# Editing a minibinder against arsenate reductase

The target was a bacterial arsenate reductase.

Target sequence: MGLKVYEYSKCSTCVKALKFLDTKKVKYEKLPIVEQPPTLKELKTMLSYLEEQGGSFKNLFNTSGQLYREFGISDKLKAGMTETEALKLLAANGKLIKRPFILSDKTGTVGFKEDVWKKLFTK

Starting minibinder: SPTEREIRRLLRELDRAARRLVERGTEAAAQEVKRVASAILDIIDLQGDYKPLAAAGGKRLLRRYGRDPVARKMLADFIYRAEN

Computed backbone of the complex, before any changes:
């Protein structure tokens, strides 16, 4: 029922996001995205939220990360990687998932943009 | 800051690597572009405040080398990954 935040402690974007939530006194469960990645079900739920926001499964990828390069994700997407293939890769590889990954039963987003997050948490 | 200086140094190295790719067209030259681009991406993956700096650098290099189809493709990929 509550908010889950999958994050990576060495990532400055994740540090900023957690500070934002703490300042707003938002309660959340912090989860280590590499060791305990979002499940396939959670990834599907997040995808639904992203699609409502005009996004796609491509938004789930950590595009600056080493695994994105090593797995050749850019080339696979150009070659027609399916949503099902993408979700399986993401569920198996926490380093491949864009972080912070913020999920509840009412909303979800990936990445931290302060203006976006202000809209999400002003209520 | 030390991180900004390192990214600017790596962008200069990327410039040289892209020039060599355009001049030589070899797999070795393409691998050097990939290596330098990856080094920049590794930094901004942890230090996201520097993503705009990396992306702006990539766009300048795309303007410089983008008539070459291989360099264009590699630099466009770098810019996309730096921005997203």
């Amino acid at each position: 029922m509550g908010l889950k935040v999958y994050e990576y402690s060495k990532c400055s974007t994740c540090v900023k996001a957690l500070k934002f939530l703490d300042t707003k006194k938002v309660k959340y469960e912090k989860l280590p995205i590499v060791e305990q990645p979002p499940t396939l079900k959670e990834l599907k739920t997040m995808l639904s939220y992203l699609e409502e926001q005009g996004g796609s499964f491509k938004n789930l990828f950590n595009t600056s990360g080493q695994l994105y390069r090593e797995f050749g994700i850019s080339d696979k997407l150009k070659a027609g990687m399916t949503e099902t293939e993408a979700l399986k890769l993401l569920a198996a590889n926490g380093k491949l998932i864009k972080r912070p990954f913020i999920l509840s039963d009412k909303t979800g987003t990936v990445g931290f943009k302060e203006d976006v997050w202000k809209k999400l948490f002003t209520k | 800051s030390p991180t900004e200086r390192e990214i600017r140094r790596l962008l200069r190295e990327l410039d040289r690597a892209a020039r060599r790719l355009v001049e030589r067209g070899t797999e070795a030259a393409a691998q050097e572009v990939k290596r330098v681009a990856s080094a920049i991406l590794d930094i901004i993956d942890l230090q996201g405040d520097y993503k705009p700096l990396a992306a702006a650098g990539g766009k300048r290099l795309l303007r410089r080398y983008g008539r070459d189809p291989v360099a264009r493709k590699m630099l466009a990929d770098f810019i996309y990954r730096a921005e997203n």

All structures and outcomes here were computed rather than measured, and real binding may differ.

## Binder helices 3 and 4

The first trial made the edit Tyr80His in the parent sequence, meaning the best design so far, here the starting one. The predicted result was a large loss of binding. Tyr80, on binder helix 4, had only brushed the target's Thr63 and Tyr68, yet with histidine there the binder could not be placed with confidence. Such light contacts did not explain so large an effect.

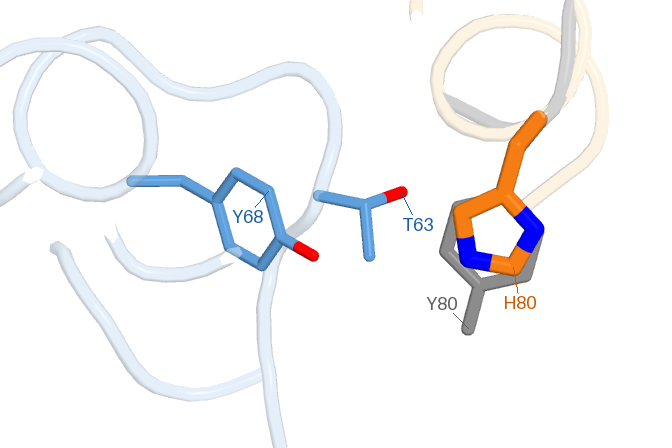
Tyr80His laid onto the parent's pose, with the old side chain in gray, the new one in orange and target Thr63 and Tyr68 in blue. Each close-up shows one of several predicted models, with close polar atoms joined by dashes; some don't hold up in repeat predictions, and the text doesn't count them.

Introducing Asp49Gly was predicted to lower binding sharply. Asp49, on binder helix 3, had formed a salt bridge with the target's Lys16, and the variant had no reliable bound arrangement. Glycine offers no charge to pair with a lysine and also tends to loosen helices, so either effect may have contributed.

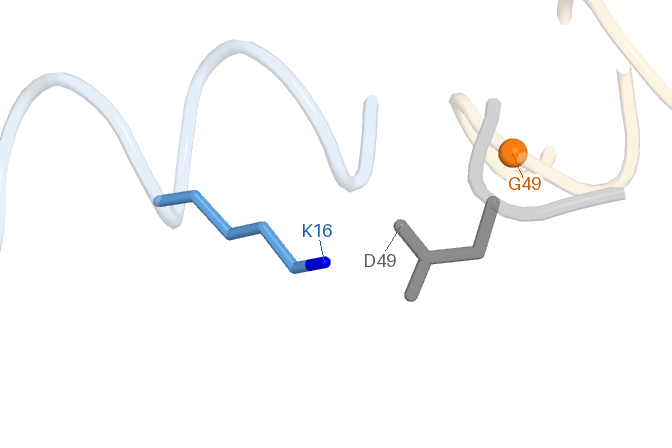
Asp49Gly laid onto the parent's pose, beside target Lys16.

Per the model, binding after Tyr80Ala fell far below that of the parent sequence. Alanine removed the ring that had grazed target Thr63 and Tyr68, and the binder's placement again became uncertain. In this background, the tyrosine apparently mattered more than its contacts suggested.

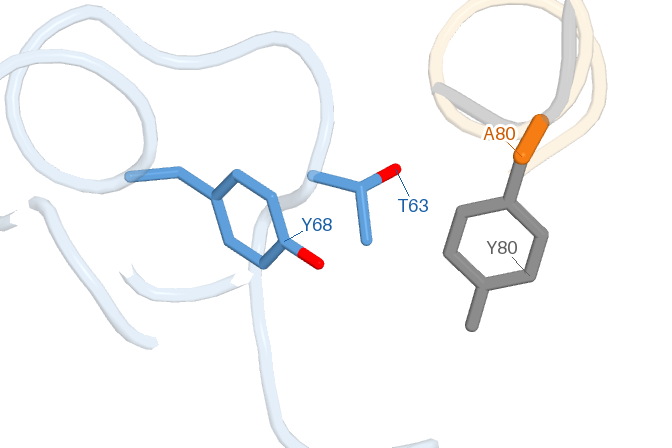
Tyr80Ala overlaid on the parent's pose, with target Thr63 and Tyr68.

The binder with Asp49Met was expected to bind far less avidly than the parent sequence. Methionine could not replace the salt bridge to target Lys16, and no convincing complex emerged. Because methionine suits helices well, the missing negative charge was the simplest explanation shared by both edits at position 49. The starting design remained the parent sequence.

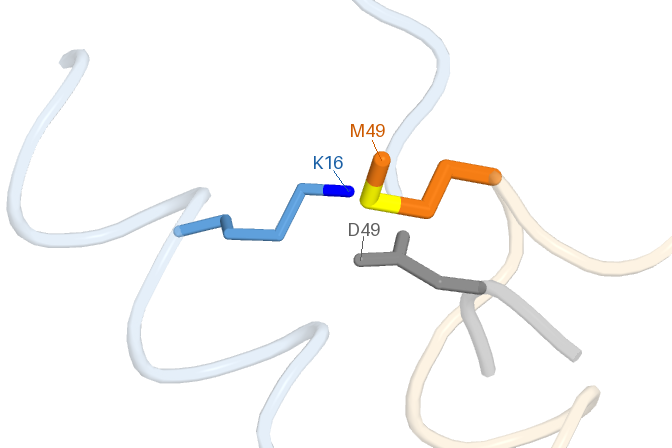
Asp49Met, shown with target Lys16.

## The target surface around Tyr68 and Arg69

For Arg81Tyr, the computed binding call was a large gain. Arg81, on binder helix 4, had hydrogen-bonded to target Thr63 and rested against Thr63, Tyr68 and Arg69, which put its positive charge close to that of Arg69. Tyrosine kept a backbone hydrogen bond to Thr63, still lay against Tyr68 and Arg69, and added a hydrogen bond between its backbone and that of target Ser64. Relief of charge repulsion was a plausible part of the benefit.

Other contacts shifted too. Binder Leu41 moved its packing from target Ser64 to Arg69, binder Tyr80 settled against target Thr63, and binder Lys73 came near the like charge of target Lys78. Binder Ser38 stopped packing against target Arg69, and binder Asp77 lost its hydrogen bond to target Ser74. Arg81Tyr was carried forward.

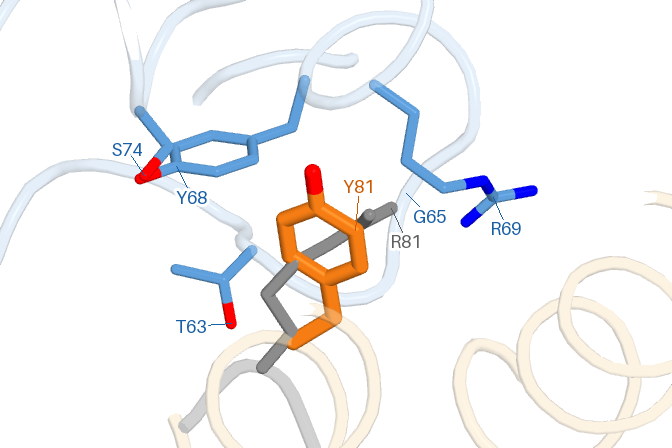
Arg81Tyr among target Thr63, Gly65, Tyr68, Arg69 and Ser74.

Introducing Tyr80His into this new parent sequence raised predicted binding. The tyrosine had leaned on target Thr63 and Tyr68, whereas histidine both packed against Tyr68 and hydrogen-bonded to it, as its ring nitrogens allow. The same edit had been very costly beside binder Arg81, so its value depended on the neighboring residue. An edit rejected in one background can be worth retesting in another. The parent sequence now carried Tyr80His/Arg81Tyr.

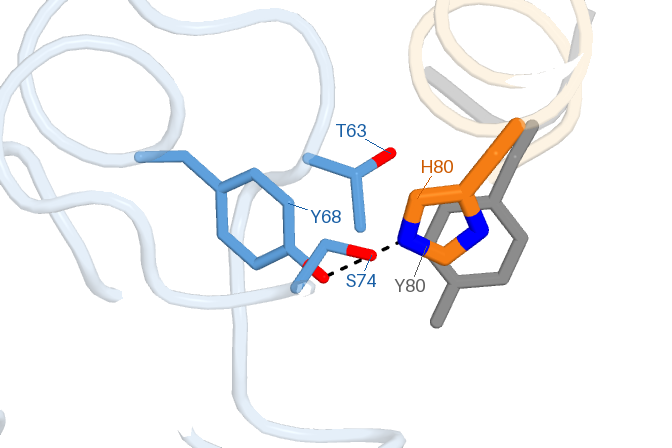
Tyr80His with target Thr63, Tyr68 and Ser74.

## A binder loop and the start of helix 3

Modelled binding after Arg67Gly moved neither up nor down to any clear degree. This binder loop position made no lasting contact with the target as either residue, which probably explained why so drastic a chemical change mattered little. The edit was not kept.

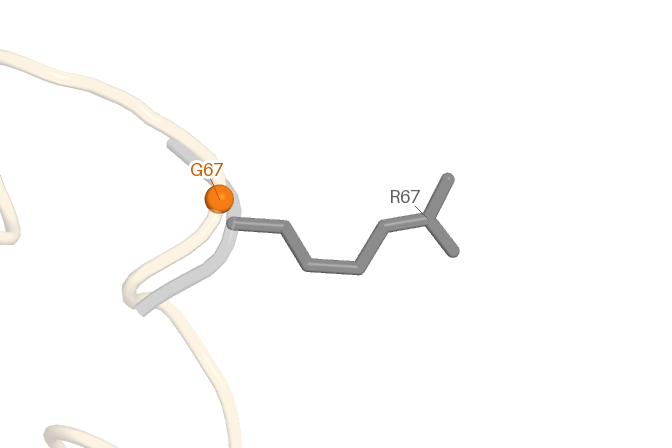
Arg67Gly, with no target residue near enough to be drawn.

With Gly48Thr, the binder was expected to bind about as avidly as the parent sequence. Gly48, on binder helix 3, had only skimmed target Ser12 and Thr13. Threonine packed against Thr13 and hydrogen-bonded to it through both backbone and side chain, while binder Leu46 gained contact with target Cys11. Binder Lys73, however, lost a salt bridge to target Asp75, along with its proximity to target Lys78. These changes may have offset one another, and the glycine stayed.

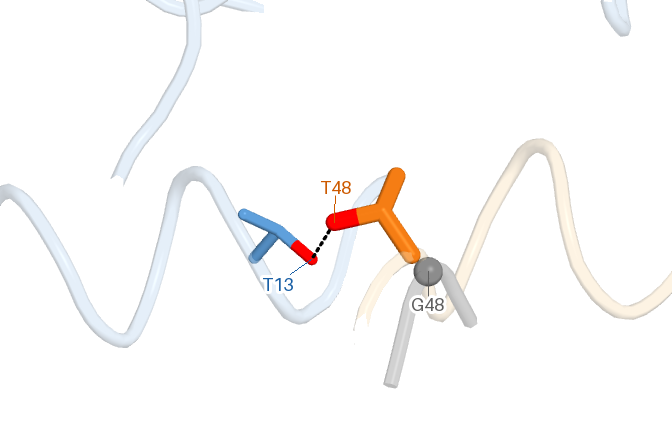
Gly48Thr next to target Thr13.

## The end of binder helix 2 and its neighbors

The model's call for Leu46Ala was a loss of binding. Leu46, on binder helix 2, had nestled against target Tyr8 and Lys10 while its backbone hydrogen-bonded to target Ser12. Alanine preserved the backbone bonds but lost the packing. This suggested that the leucine's nonpolar bulk, well suited to an aromatic ring and the carbon chain of a lysine, made a contribution of its own.

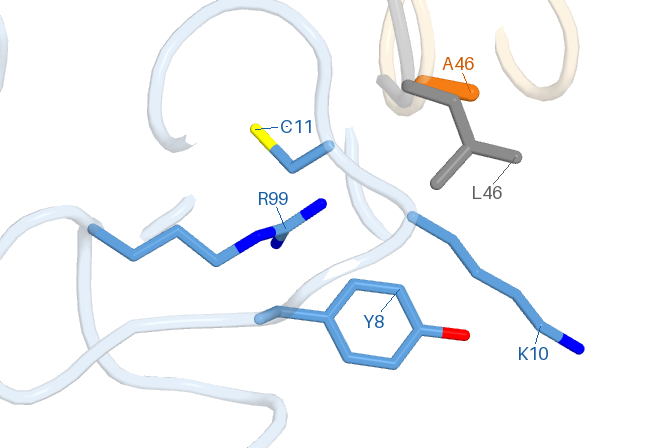
Leu46Ala with target Tyr8, Lys10, Cys11 and Arg99.

Introducing Asp45Tyr was predicted to weaken binding severely. Binder Asp45 had sat at the center of a polar network on the target, hydrogen-bonding to Asn62 and Ser64, packing against Ser64, and holding Arg99 through a salt bridge and a backbone hydrogen bond. With tyrosine, no dependable placement was found. A large neutral ring probably matched neither the space nor the charge of this site.

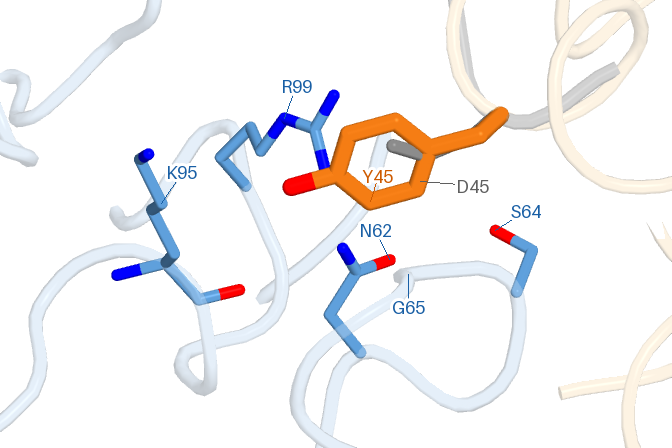
Asp45Tyr laid onto the parent's pose, among target Asn62, Ser64, Gly65, Lys95 and Arg99.

Per the model, binding after Gly48Ser stayed about level with the parent sequence. Like threonine, serine turned the glycine's glancing contact into packing and hydrogen bonds with target Thr13, and binder Leu46 reached target Cys11. Binder Lys73 again left the vicinity of target Lys78, this time without losing its salt bridge. With both substitutions neutral, the simpler inference was that extra contacts at Thr13 added little. The parent sequence was unchanged.

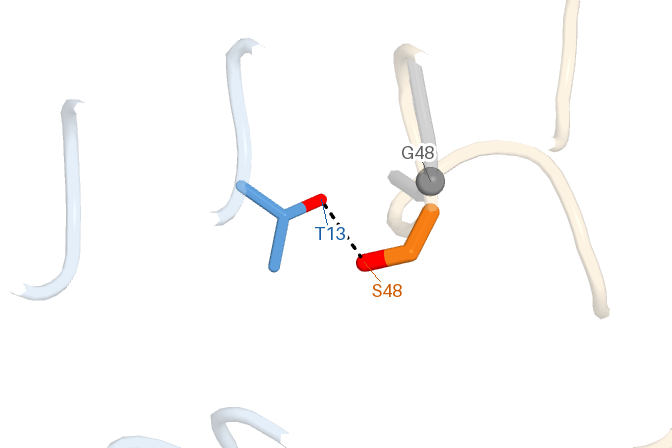
Gly48Ser next to target Thr13.

## Binder positions 80 and 81

The binder with Tyr81Leu was expected to bind much less avidly than the parent sequence. Leucine retained the backbone hydrogen bonds to target Thr63 and Ser64 and still touched target Tyr68 and Arg69. The losses lay elsewhere: binder His80 no longer packed against target Tyr68, and binder Lys73 lost its salt bridge to target Asp75. The branched side chain may have altered how helix 4 sat, although its own contacts gave no sign of trouble.

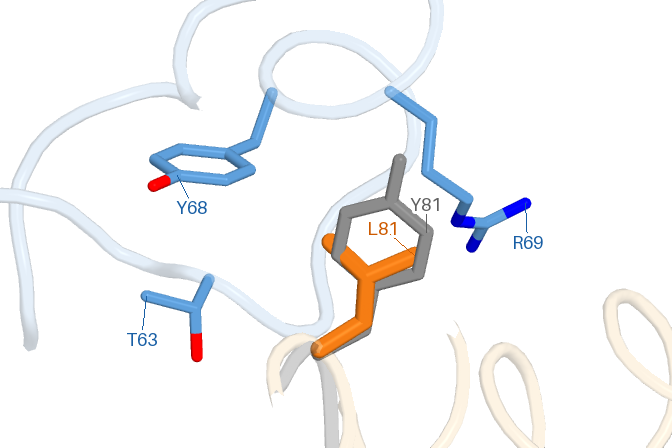
Tyr81Leu with target Thr63, Tyr68 and Arg69.

For His80Phe, the computed verdict on binding was a loss. Phenylalanine lay against target Thr63 and Tyr68 but could not reproduce the histidine's hydrogen bond to Tyr68, and the salt bridge from binder Lys73 to target Asp75 also disappeared. Beside binder Tyr81, both phenylalanine and tyrosine had now packed without that hydrogen bond and fared worse, which suggested that the bond was useful. His80 stayed.

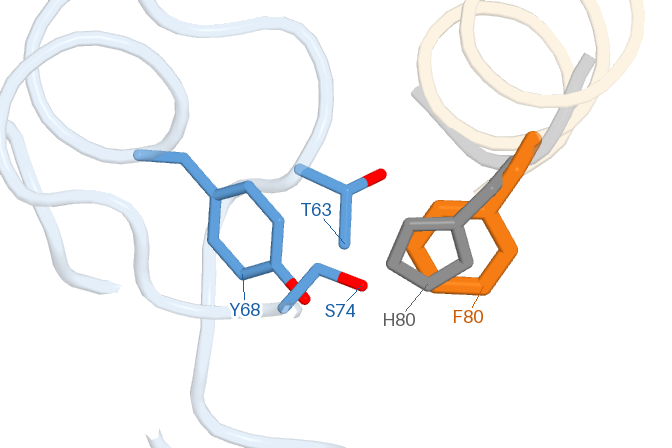
His80Phe with target Thr63, Tyr68 and Ser74.

Introducing Tyr81Met raised predicted binding. Methionine kept the backbone hydrogen bonds to target Thr63 and Ser64 and the packing against target Tyr68 and Arg69, and it extended that packing to Thr63. Binder Leu41 also regained contact with target Ser64. A flexible, unbranched side chain may have followed this surface more closely than a ring or a branched one. The original arginine had reached the same residues, but had brought a positive charge with it. The parent sequence became Tyr80His/Arg81Met, written relative to the start.

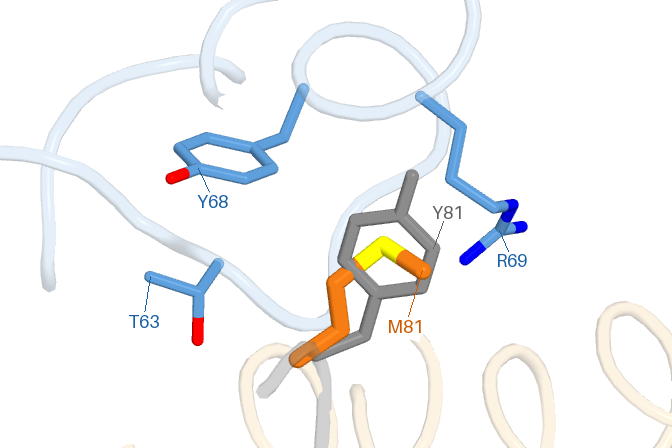
Tyr81Met with target Thr63, Tyr68 and Arg69.

## The packing sites at target Tyr8 and Tyr68

Modelled binding after Leu46Arg moved steeply downward. The binder's leucine had rested on target Tyr8 and Lys10, with backbone bonds to target Ser12, whereas the arginine variant could not be positioned reliably. Alanine had merely removed packing and had cost less. Arginine probably added repulsion, since target Lys10 and Arg99 both lay nearby.

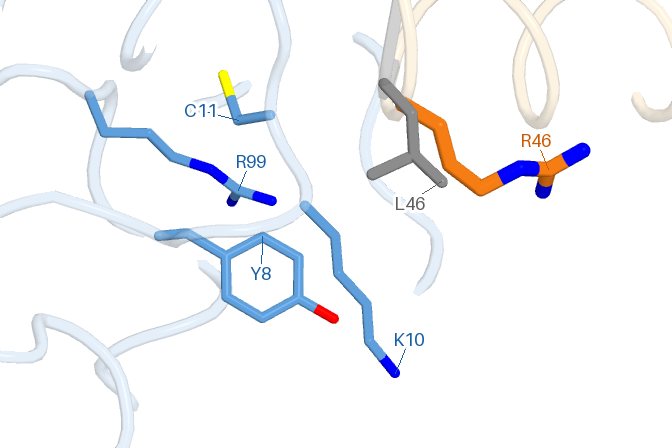
Leu46Arg with target Tyr8, Lys10, Cys11 and Arg99.

With Met81His, the binder was predicted to bind far less avidly than the parent sequence. Histidine maintained the backbone bonds and the contact with target Tyr68 and Arg69, but gave up packing against target Thr63. Binder Leu41 lost target Ser64, and binder Lys73 drew away from target Asp75 and Lys78. A shorter, more polar ring may have fitted poorly. Its direct contacts matched those of tyrosine, however, so they did not explain the size of the drop. Met81 stayed.

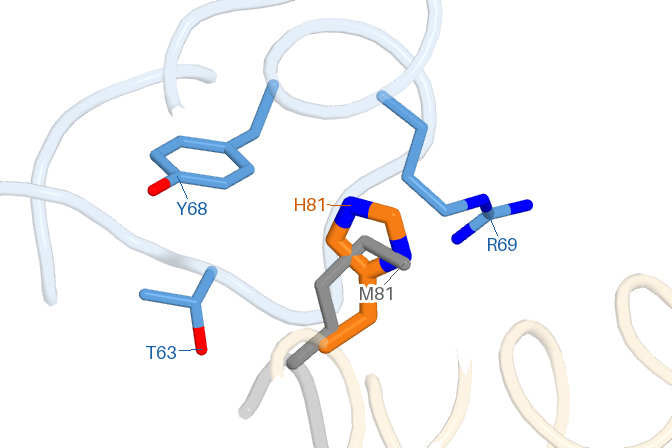
Met81His with target Thr63, Tyr68 and Arg69.

## Polar contacts and the edges of the interface

The predicted binding call for Gln47His was essentially no change. Both residues, in the loop between binder helices 2 and 3, only grazed target Ser12, so there was apparently little to gain or lose. The glutamine was retained.

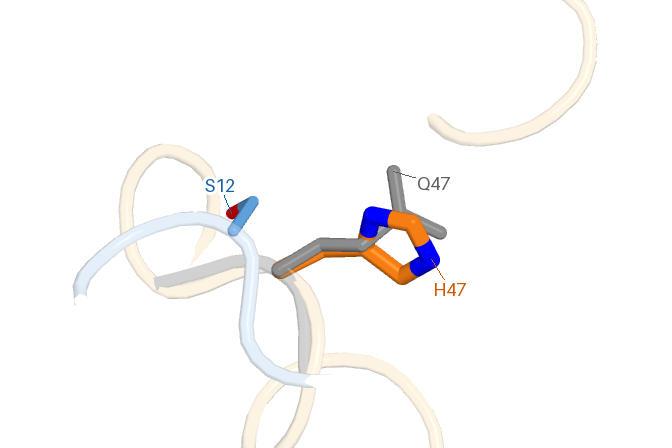
Gln47His near target Ser12.

Introducing Asp45Ser lowered computed binding. Serine still packed against target Ser64 and kept the backbone hydrogen bond to target Arg99, but the salt bridge to Arg99 and the hydrogen bonds to target Asn62 and Ser64 were gone. The penalty was milder than with tyrosine, consistent with a small residue fitting the site while failing to replace the carboxylate. Asp45 stayed.

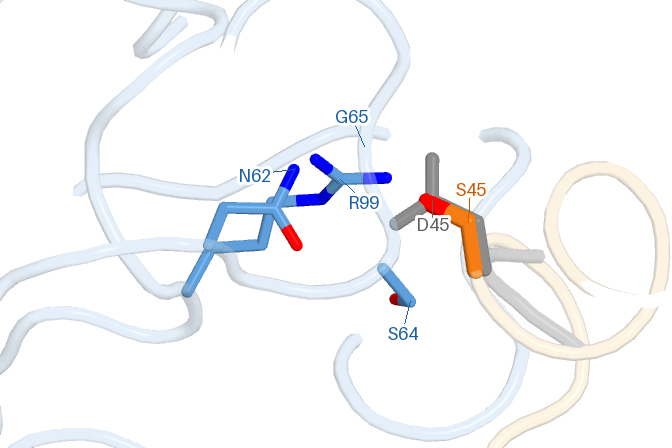
Asp45Ser among target Asn62, Ser64, Gly65 and Arg99.

Per the model, binding after Val70Arg remained about where it had been. Although position 70 lay on binder helix 4, neither valine nor arginine engaged the target consistently, so the added charge presumably had little to act on. The edit was not carried forward.

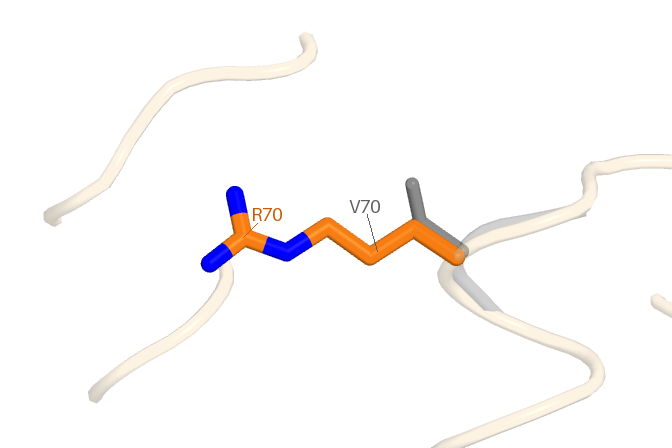
Val70Arg, with no target residue close enough to be shown.

## The interface as a whole

The best design overall carried Tyr80His/Arg81Met. It was predicted to bind far better than the starting design, and its interface was modelled with confidence.

Final sequence: SPTEREIRRLLRELDRAARRLVERGTEAAAQEVKRVASAILDIIDLQGDYKPLAAAGGKRLLRRYGRDPVARKMLADFIHMAEN

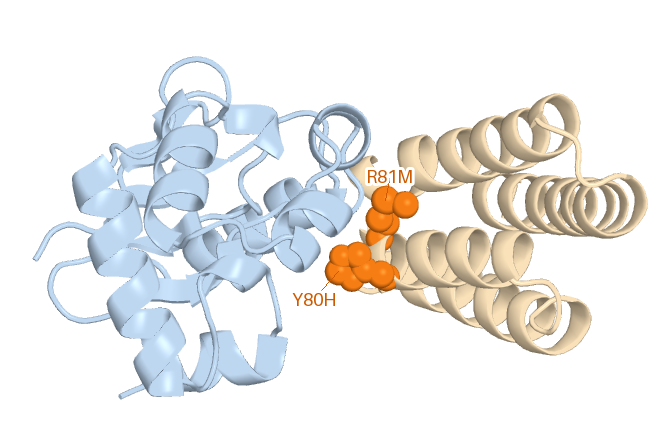
The whole final complex, with the target in pale blue, the binder in pale orange and the side chains changed by Tyr80His/Arg81Met as orange spheres.

The predictions favored a binder that met the target's positive charges with acidic side chains. Binder Asp45 paired with target Arg99 while bonding to Asn62 and Ser64, and binder Asp49 paired with target Lys16; every replacement tried for either was harmful. Binder Asp42 likewise paired with target Arg69, though it was never edited. At binder position 46, they favored leucine's nonpolar bulk against target Tyr8 and Lys10.

On helix 4, the predictions favored a neutral, flexible methionine at position 81, spanning target Thr63, Tyr68 and Arg69, with tyrosine next best. At position 80 they favored a histidine hydrogen-bonded to target Tyr68, but only once binder Arg81 had been replaced. The choices to avoid in the binder were arginine at 46 or 81, alanine at 46, leucine or histidine at 81, and loss of the carboxylate at 45 or 49. The edits tried at 47, 48, 67 and 70 made little predicted difference, even where they added hydrogen bonds.